# A helical minibinder against a CRP/FNR family regulator

A phenylalanine on one of the target's helices sits at the center of this site, with other aromatic and aliphatic side chains around it and polar groups at the rim. The target is an anaerobic regulatory protein of the CRP/FNR transcriptional regulator family, from Eubacteriales. All structures and binding outcomes here are computed, and none has been measured.

Target sequence: MKNEALFSMLTQEDRKFLKNHMEQRTYKKGEIIFTPLDQCNHLSIILDGEVKLCKYSADGQEQILSFLGVGDVFGEAIVFQGDPYVVTVIAERETTVQMIHRDVLLTLTQRNENFTLAFFQEFTKKIKLLNNKIEMLSLKNIKQKIARYLLNLSKEQRSSTIRLPYSKQKIAFLLGTSREVLSRNFSEMEREGYIQSKGRNIFLLNILELESIGIQ

Starting binder, a three-helix design of 71 residues: MTIEEQFKEIRRLYREAIRKLQEKGLNEYAEGLASIMNHLMSQGDMSDEEKKKINKLAIKMLKMLLDVLDN

Co-folded model of the target and the binder:
């Protein structure tokens, strides 16, 4: 099981119960996994691959809320009430998803305190991810967005030398801008001495100045 | 902490968490939180010791959520 925190504290009996009630599905690149027309009856865990969570405007414009990879979960917000999905879930590449039925979750949360806490940690992790996205979208200045993004990566990787986890195009979607605008601002920040890039490796040359930019 | 004190703390933390989720436009998570808390707190007959254990878990969960919401 790819989410060790969620499953590591189950008894052998609970693991067998869970194993007998799990489903697995594989999706091709670009395949829609769920839409707001679907009722959420399962917690979903990514075993392999990657998905995007997105919303569409009335004119069909896509807004990407998040990318999820191996070990990440989705459906956590709504599976307990069984309401429809509030986002569209799309496979970004060939993706295998493990699905745990709502009734199994209800049973495990009643009798396993550690599972309940681990599930809620996934719930709060998603909220933090979305809250960071909401905060990022409120920023007017692309340099502010880049500074905040790079500083967050530095905290996650515990280093002032960081590796970008995505292409510039995917990062631009996450920051609500175009690849061209993103690349131009990276180049400007490099010329200004805030960063130096070598491929996907970014050296944060002046953390205090980056923090100042990100606050503005 | 008595069971009554735990319930007061749970209500305070819960109301604050719901308010913050709704202010941020995360309404599906507010509804999800409500469903999770109702599921945990509305289980059948429980001893006082079982109630204290569930309430302690609920307080820990709500504090963890508020820590994330407060950055």
């Amino acid at each position: 099981m790819k989410n060790e925190a969620l499953f590591s504290m189950l008894t052998q009996e609970d693991r067998k119960f869970l194993k007998n009630h799990m489903e697995q599905r594989t999706y091709k690149k670009g395949e829609i996994i769920f839409t707001p027309l679907d009722q959420c009856n399962h917690l979903s865990i990514i075993l392999d691959g990657e998905v995007k969570l997105c919303k569409y405007s009335a004119d069909g414009q896509e807004q990407i809320l998040s990318f999820l990879g191996v070990g990440d979960v989705f459906g956590e917000a709504i599976v307990f009430q069984g309401d429809p999905y509030v986002v569209t879930v799309i496979a970004e590449r060939e993706t295998t998803v493990q699905m745990i039925h709502r009734d199994v979750l209800l049973t495990l949360t009643q009798r396993n305190e550690n599972f309940t806490l681990a599930f809620f940690q996934e719930f709060t992790k998603k909220i933090k991810l979305l809250n960071n996205k909401i905060e990022m979208l409120s920023l007017k200045n692309i340099k502010q967005k880049i500074a905040r993004y790079l500083l967050n990566l530095s905290k996650e990787q515990r280093s002032s030398t960081i590796r970008l986890p995505y292409s510039k195009q995917k990062i631009a979607f996450l920051l609500g801008t175009s690849r061209e605008v993103l690349s131009r601002n990276f180049s400007e920040m490099e010329r200004e001495g805030y960063i130096q890039s070598k491929g996907r490796n970014i050296f944060l040359l002046n953390i205090l100045e980056l923090e100042s930019i990100g606050i503005q | 902490m008595t069971i009554e004190e735990q319930f007061k703390e749970i209500r305070r933390l819960y109301r604050e968490a719901i308010r913050k989720l709704q202010e941020k436009g995360l309404n599906e998570y507010a509804e999800g939180l409500a469903s999770i808390m109702n599921h945990l707190m509305s289980q059948g007959d429980m001893s006082d010791e079982e109630k204290k254990k569930i309430n302690k878990l609920a307080i820990k969960m709500l504090k963890m959520l508020l820590d994330v919401l407060d950055n």

The central phenylalanine is the target's F120. Every residue mentioned from 76 upward belongs to the target, and every lower number to the binder. Each mutant is built on, and compared with, the incumbent, meaning the best design so far.

## Helix 3 against the central helix

The first mutation is L to P at position 65, where the leucine packs against F120, T124 and I127. Relative to the incumbent, it is predicted to weaken the association greatly. No reliable bound arrangement emerges. Proline lacks a backbone amide hydrogen, so it probably distorts helix 3 as well as removing a hydrophobic contact.

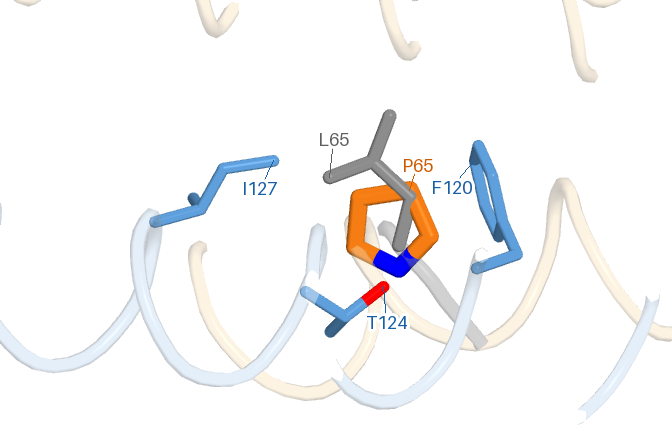
L to P at position 65 near target F120, T124 and I127, with the old side chain gray, the new one orange and target residues blue. Only one of the repeated predictions is pictured each time, with dashes for its possible hydrogen bonds; the description keeps to bonds found in a majority of the models.

## The start of helix 2

The next mutant combines E to I at position 28, which rests on V86, with D to G at position 45, a loop residue with no consistent target contact. The predicted effect on binding is favorable, and both mutations enter the incumbent. I28 still meets V86, G45 stays clear of the target, and Q43 leaves Q110. Isoleucine plausibly suits a valine neighbor better than a carboxylate does, but glycine may also ease the loop, so the credit cannot be assigned.

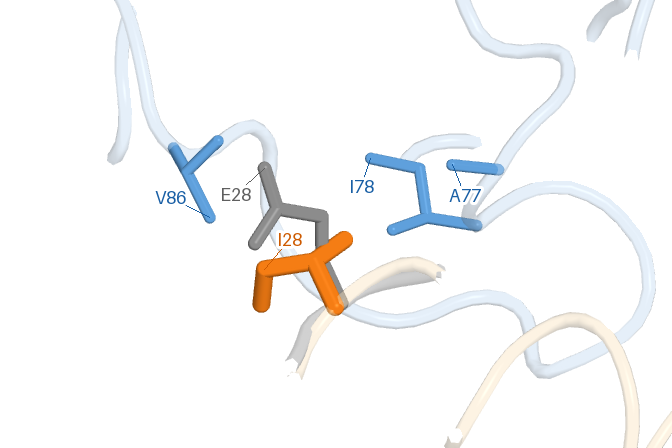
E to I at position 28, with target A77, I78 and V86.

Y to L at position 29 replaces a ring that hydrogen-bonds to E76 and packs against E76, A77, F123, K126, I127 and L130. Binding drops sharply in the model. Leucine reaches only F123 and I127, and H39 loses its bond to the L106 backbone. This pocket appears to need tyrosine's reach, its polar tip, or both.

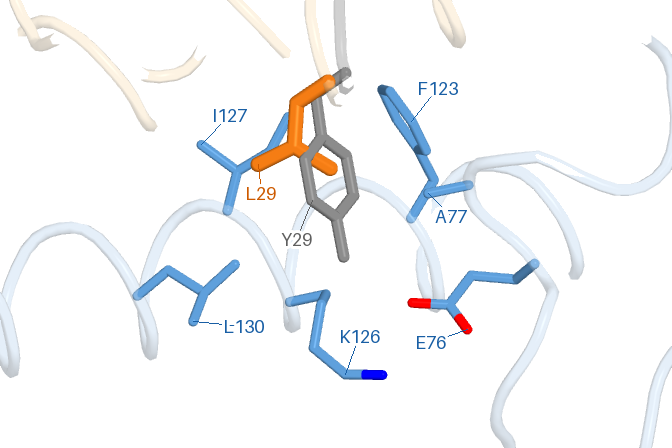
Y to L at position 29, with target E76, A77, F123, K126, I127 and L130.

K to Q at position 24, which lies against N131 from helix 1, comes with L to N at position 33, which contacts F120 and F123. This binder is predicted to underperform the incumbent badly. The model finds no dependable way to seat it. Burying a polar amide against phenylalanines is the likelier cause, although neither mutation is tested alone.

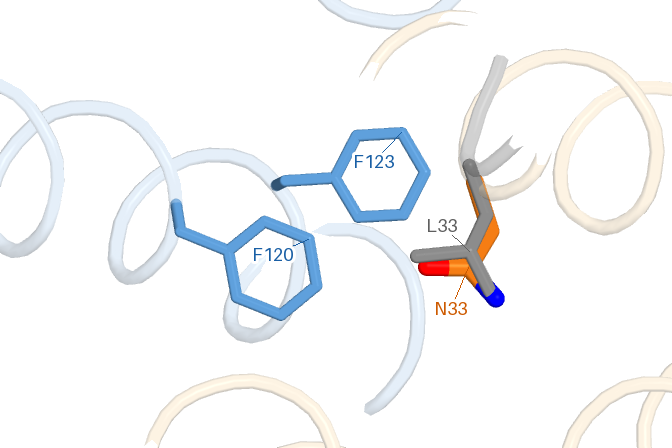
L to N at position 33, with target F120 and F123.

## Helix 2 beside Q81 and D83

E to A at position 31 removes a negative charge close to the target's acidic D83. The mutation is predicted to weaken the association relative to the incumbent. Alanine only grazes Q81. Relieving a like-charge pairing might be expected to help, and the contacts do not explain the loss.

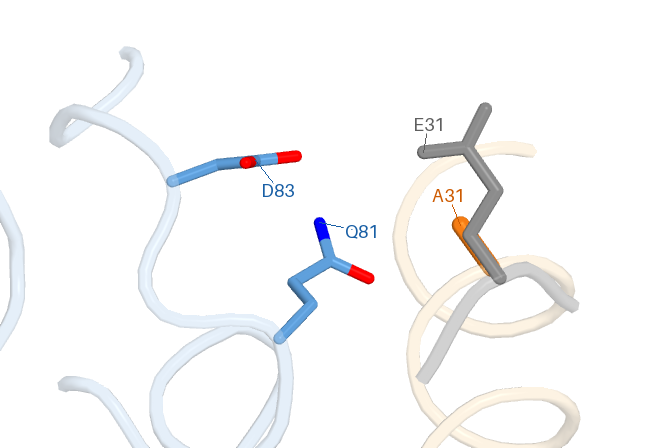
E to A at position 31, with target Q81 and D83.

Y offers a much larger replacement for the same glutamate near D83, in the mutation E to Y at position 31. The computed effect is unfavorable. Tyrosine also just brushes Q81, while I28 gains I78. With small and large substitutes both losing ground, the glutamate may serve the binder's own helix or charge balance.

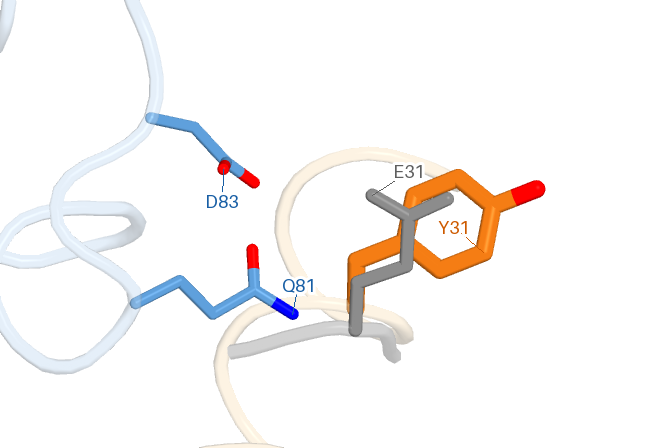
E to Y at position 31, with target Q81 and D83.

G to L at position 32 adds a side chain where the binder's backbone hydrogen-bonds to Q81. Modelled binding falls steeply. Leucine contacts A77 and F123, but the backbone bond disappears, Y29 loses K126 and its bond to E76, and S35 leaves F80. Glycine probably permits a close approach that the added bulk prevents.

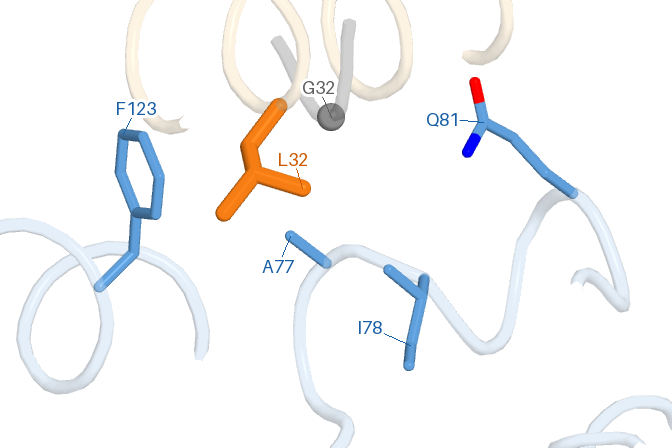
G to L at position 32, with target A77, I78, Q81 and F123.

## Along the inner face of helix 3

M to Q at position 61 changes a residue lying on T116 and F120. The mutant is predicted to fall far short of the incumbent. Glutamine keeps only F120. L40 gains L117 and L62 gains F120, but L26 leaves L130 and S35 leaves F80 and Q81. A polar group in this oily patch seems to shift the whole interface.

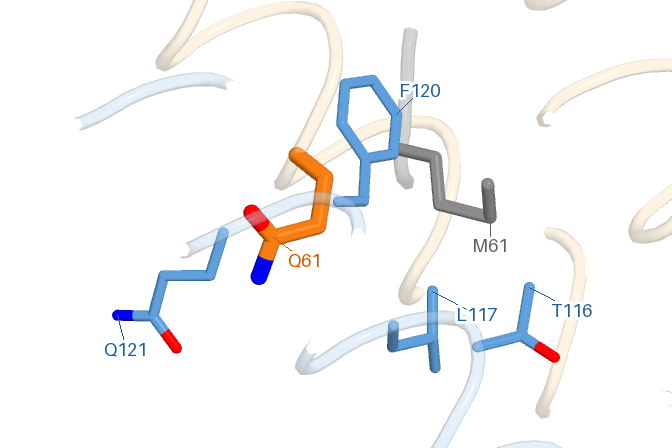
M to Q at position 61, with target T116, L117, F120 and Q121.

E to H at position 31, near D83, is paired with V to H at position 68, which touches K128. Together they are predicted to weaken the association severely. H31 makes no lasting contact and H68 stays on K128. M64 gains F120, while S35 loses F80 and H39 loses its bond to L106. The earlier losses at position 31 suggest it contributes, but the share from H68 is unknown.

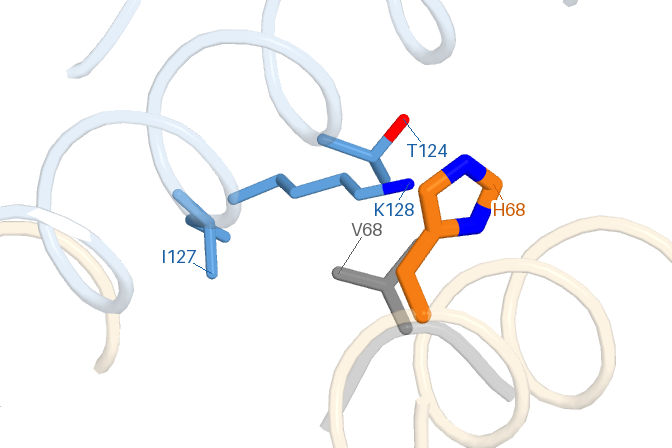
V to H at position 68, with target T124, I127 and K128.

## Helix 2 around F80

S to A at position 35 accompanies H to N at position 39. The serine packs against F80 and Q81 and hydrogen-bonds to Q81. The histidine contacts F80, L106 and Q110, and hydrogen-bonds to T109 and the L106 backbone. The predicted effect is about neutral, so the incumbent stays. A35 keeps its packing without the hydrogen bond, and N39 retains only F80. Breaking even despite these losses could mean that opposing effects cancel.

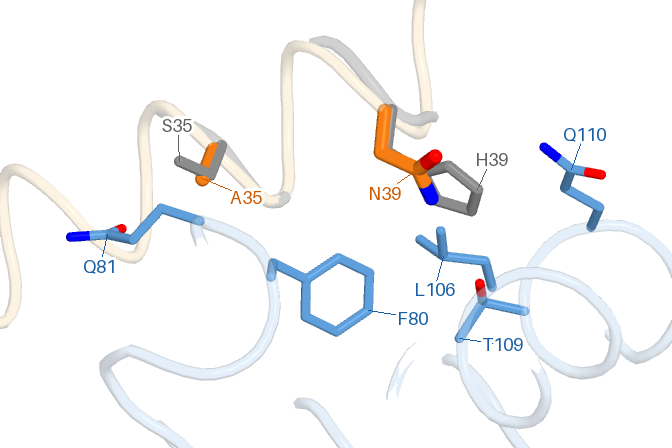
S to A at position 35 and H to N at position 39, with target F80, Q81, L106, T109 and Q110.

S to A at position 35 now appears alone, again replacing the serine on F80 and Q81. Binding rises in the model, and this mutant becomes the incumbent. Alanine touches both residues but cannot hydrogen-bond to Q81. Its helix preference and nonpolar methyl group probably outweigh that bond. The comparison also suggests that asparagine at position 39 cancels this gain in the double mutant.

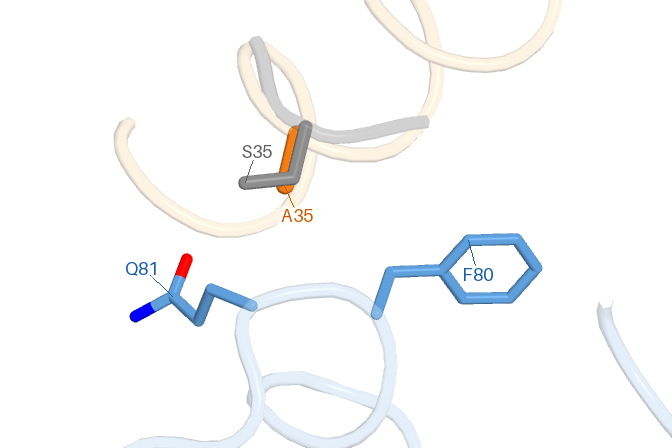
S to A at position 35, with target F80 and Q81.

## The flanks and helix 3

L to V at position 21 shortens a helix 1 contact with I127, while L to R at position 57 replaces a leucine on E113, T116 and L117. The binder is predicted to underperform the incumbent by a wide margin. V21 no longer holds a target contact. R57 keeps E113 and T116 and bonds to the T109 backbone, but loses L117. Elsewhere, I36 leaves F119 and M64 leaves T124. Lost hydrophobic packing at either position could be responsible.

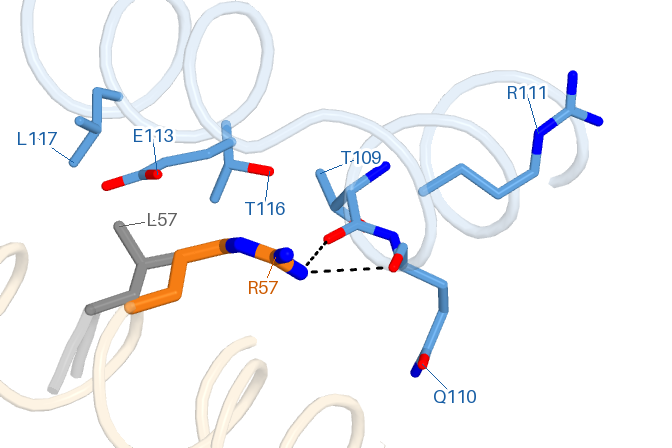
L to R at position 57, with target T109, Q110, R111, E113, T116 and L117.

L to I at position 26, a loop residue on L130 and I134, comes with V to I at position 68, beside K128. The pair leaves the predicted association essentially unaltered and is not adopted. I26 keeps the same partners and I68 adds T124. M64 trades T124 for F120, and K60 leaves L117. These similar side chains seem merely to redistribute the packing.

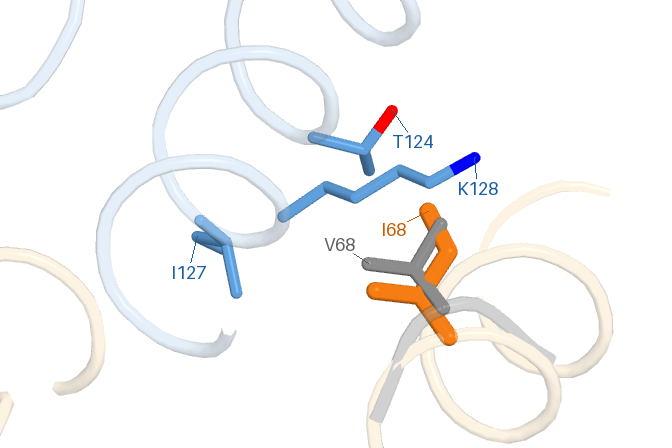
V to I at position 68, with target T124, I127 and K128.

M to F at position 64, which contacts L117, Q121 and T124, joins L to F at position 65, on F120, T124 and I127. The computed effect is strongly unfavorable. F64 keeps only T124, and F65 exchanges T124 for F123. V68 gains T124, but Y29 loses packing against E76 and K60 leaves L117. The rigid rings probably fit poorly between the helices, though either could be the main cause.

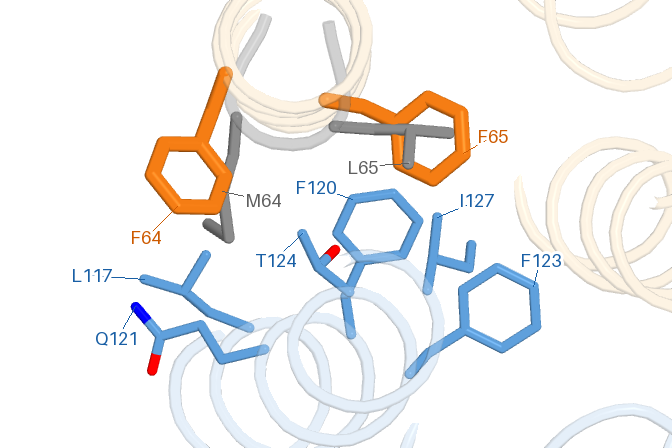
M to F at position 64 and L to F at position 65, with target L117, F120, Q121, F123, T124 and I127.

V to I at position 68 is tested alone, enlarging the residue against K128. Modelled binding holds roughly steady, and valine stays. Isoleucine reaches T124 as M64 loses it, which suggests a contact handed over with no net gain.

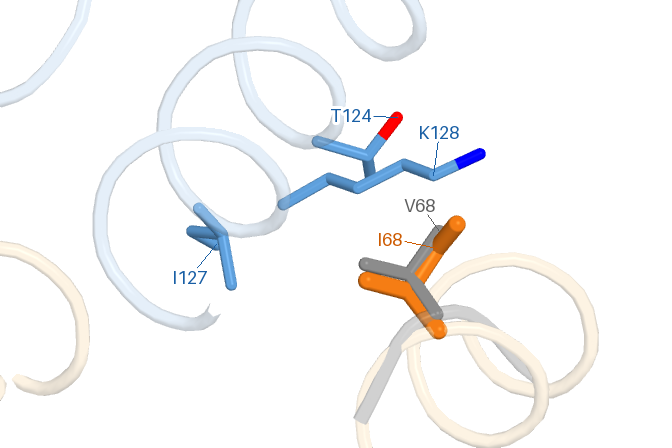
V to I at position 68, with target T124, I127 and K128.

## The whole interface

The best design carries E to I at position 28, S to A at position 35 and D to G at position 45. It is predicted to bind better than the starting binder, with a confidently modelled interface.

Final sequence: MTIEEQFKEIRRLYREAIRKLQEKGLNIYAEGLAAIMNHLMSQGGMSDEEKKKINKLAIKMLKMLLDVLDN

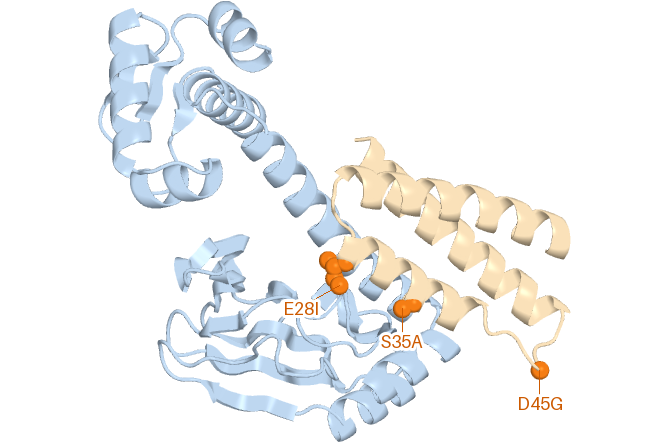
The final complex, with the target pale blue, the binder pale orange and side chains that differ from the start as orange spheres.

The predictions favor a nonpolar, mostly aliphatic face over the target's F120, F123 and I127, supplied by binder L33, I36, M61 and L65. L21, L26, L57 and M64 extend it, although the evidence for keeping them comes from contacts and paired mutations. Tyrosine at position 29 spans the hydrophobic patch and bonds to E76, while histidine at position 39 appears to secure the L106 and T109 side.

Near F80 and Q81, the predictions favor small residues, with glycine at position 32 and alanine at 35. They also favor keeping glutamate at 31, despite D83. Isoleucine at 28 is supported only together with glycine at 45, and position 68 accepts valine or isoleucine. The changes they disfavor are proline in helix 3, polar groups in the hydrophobic center, a leucine's bulk at 32 and paired aromatic rings at 64 and 65.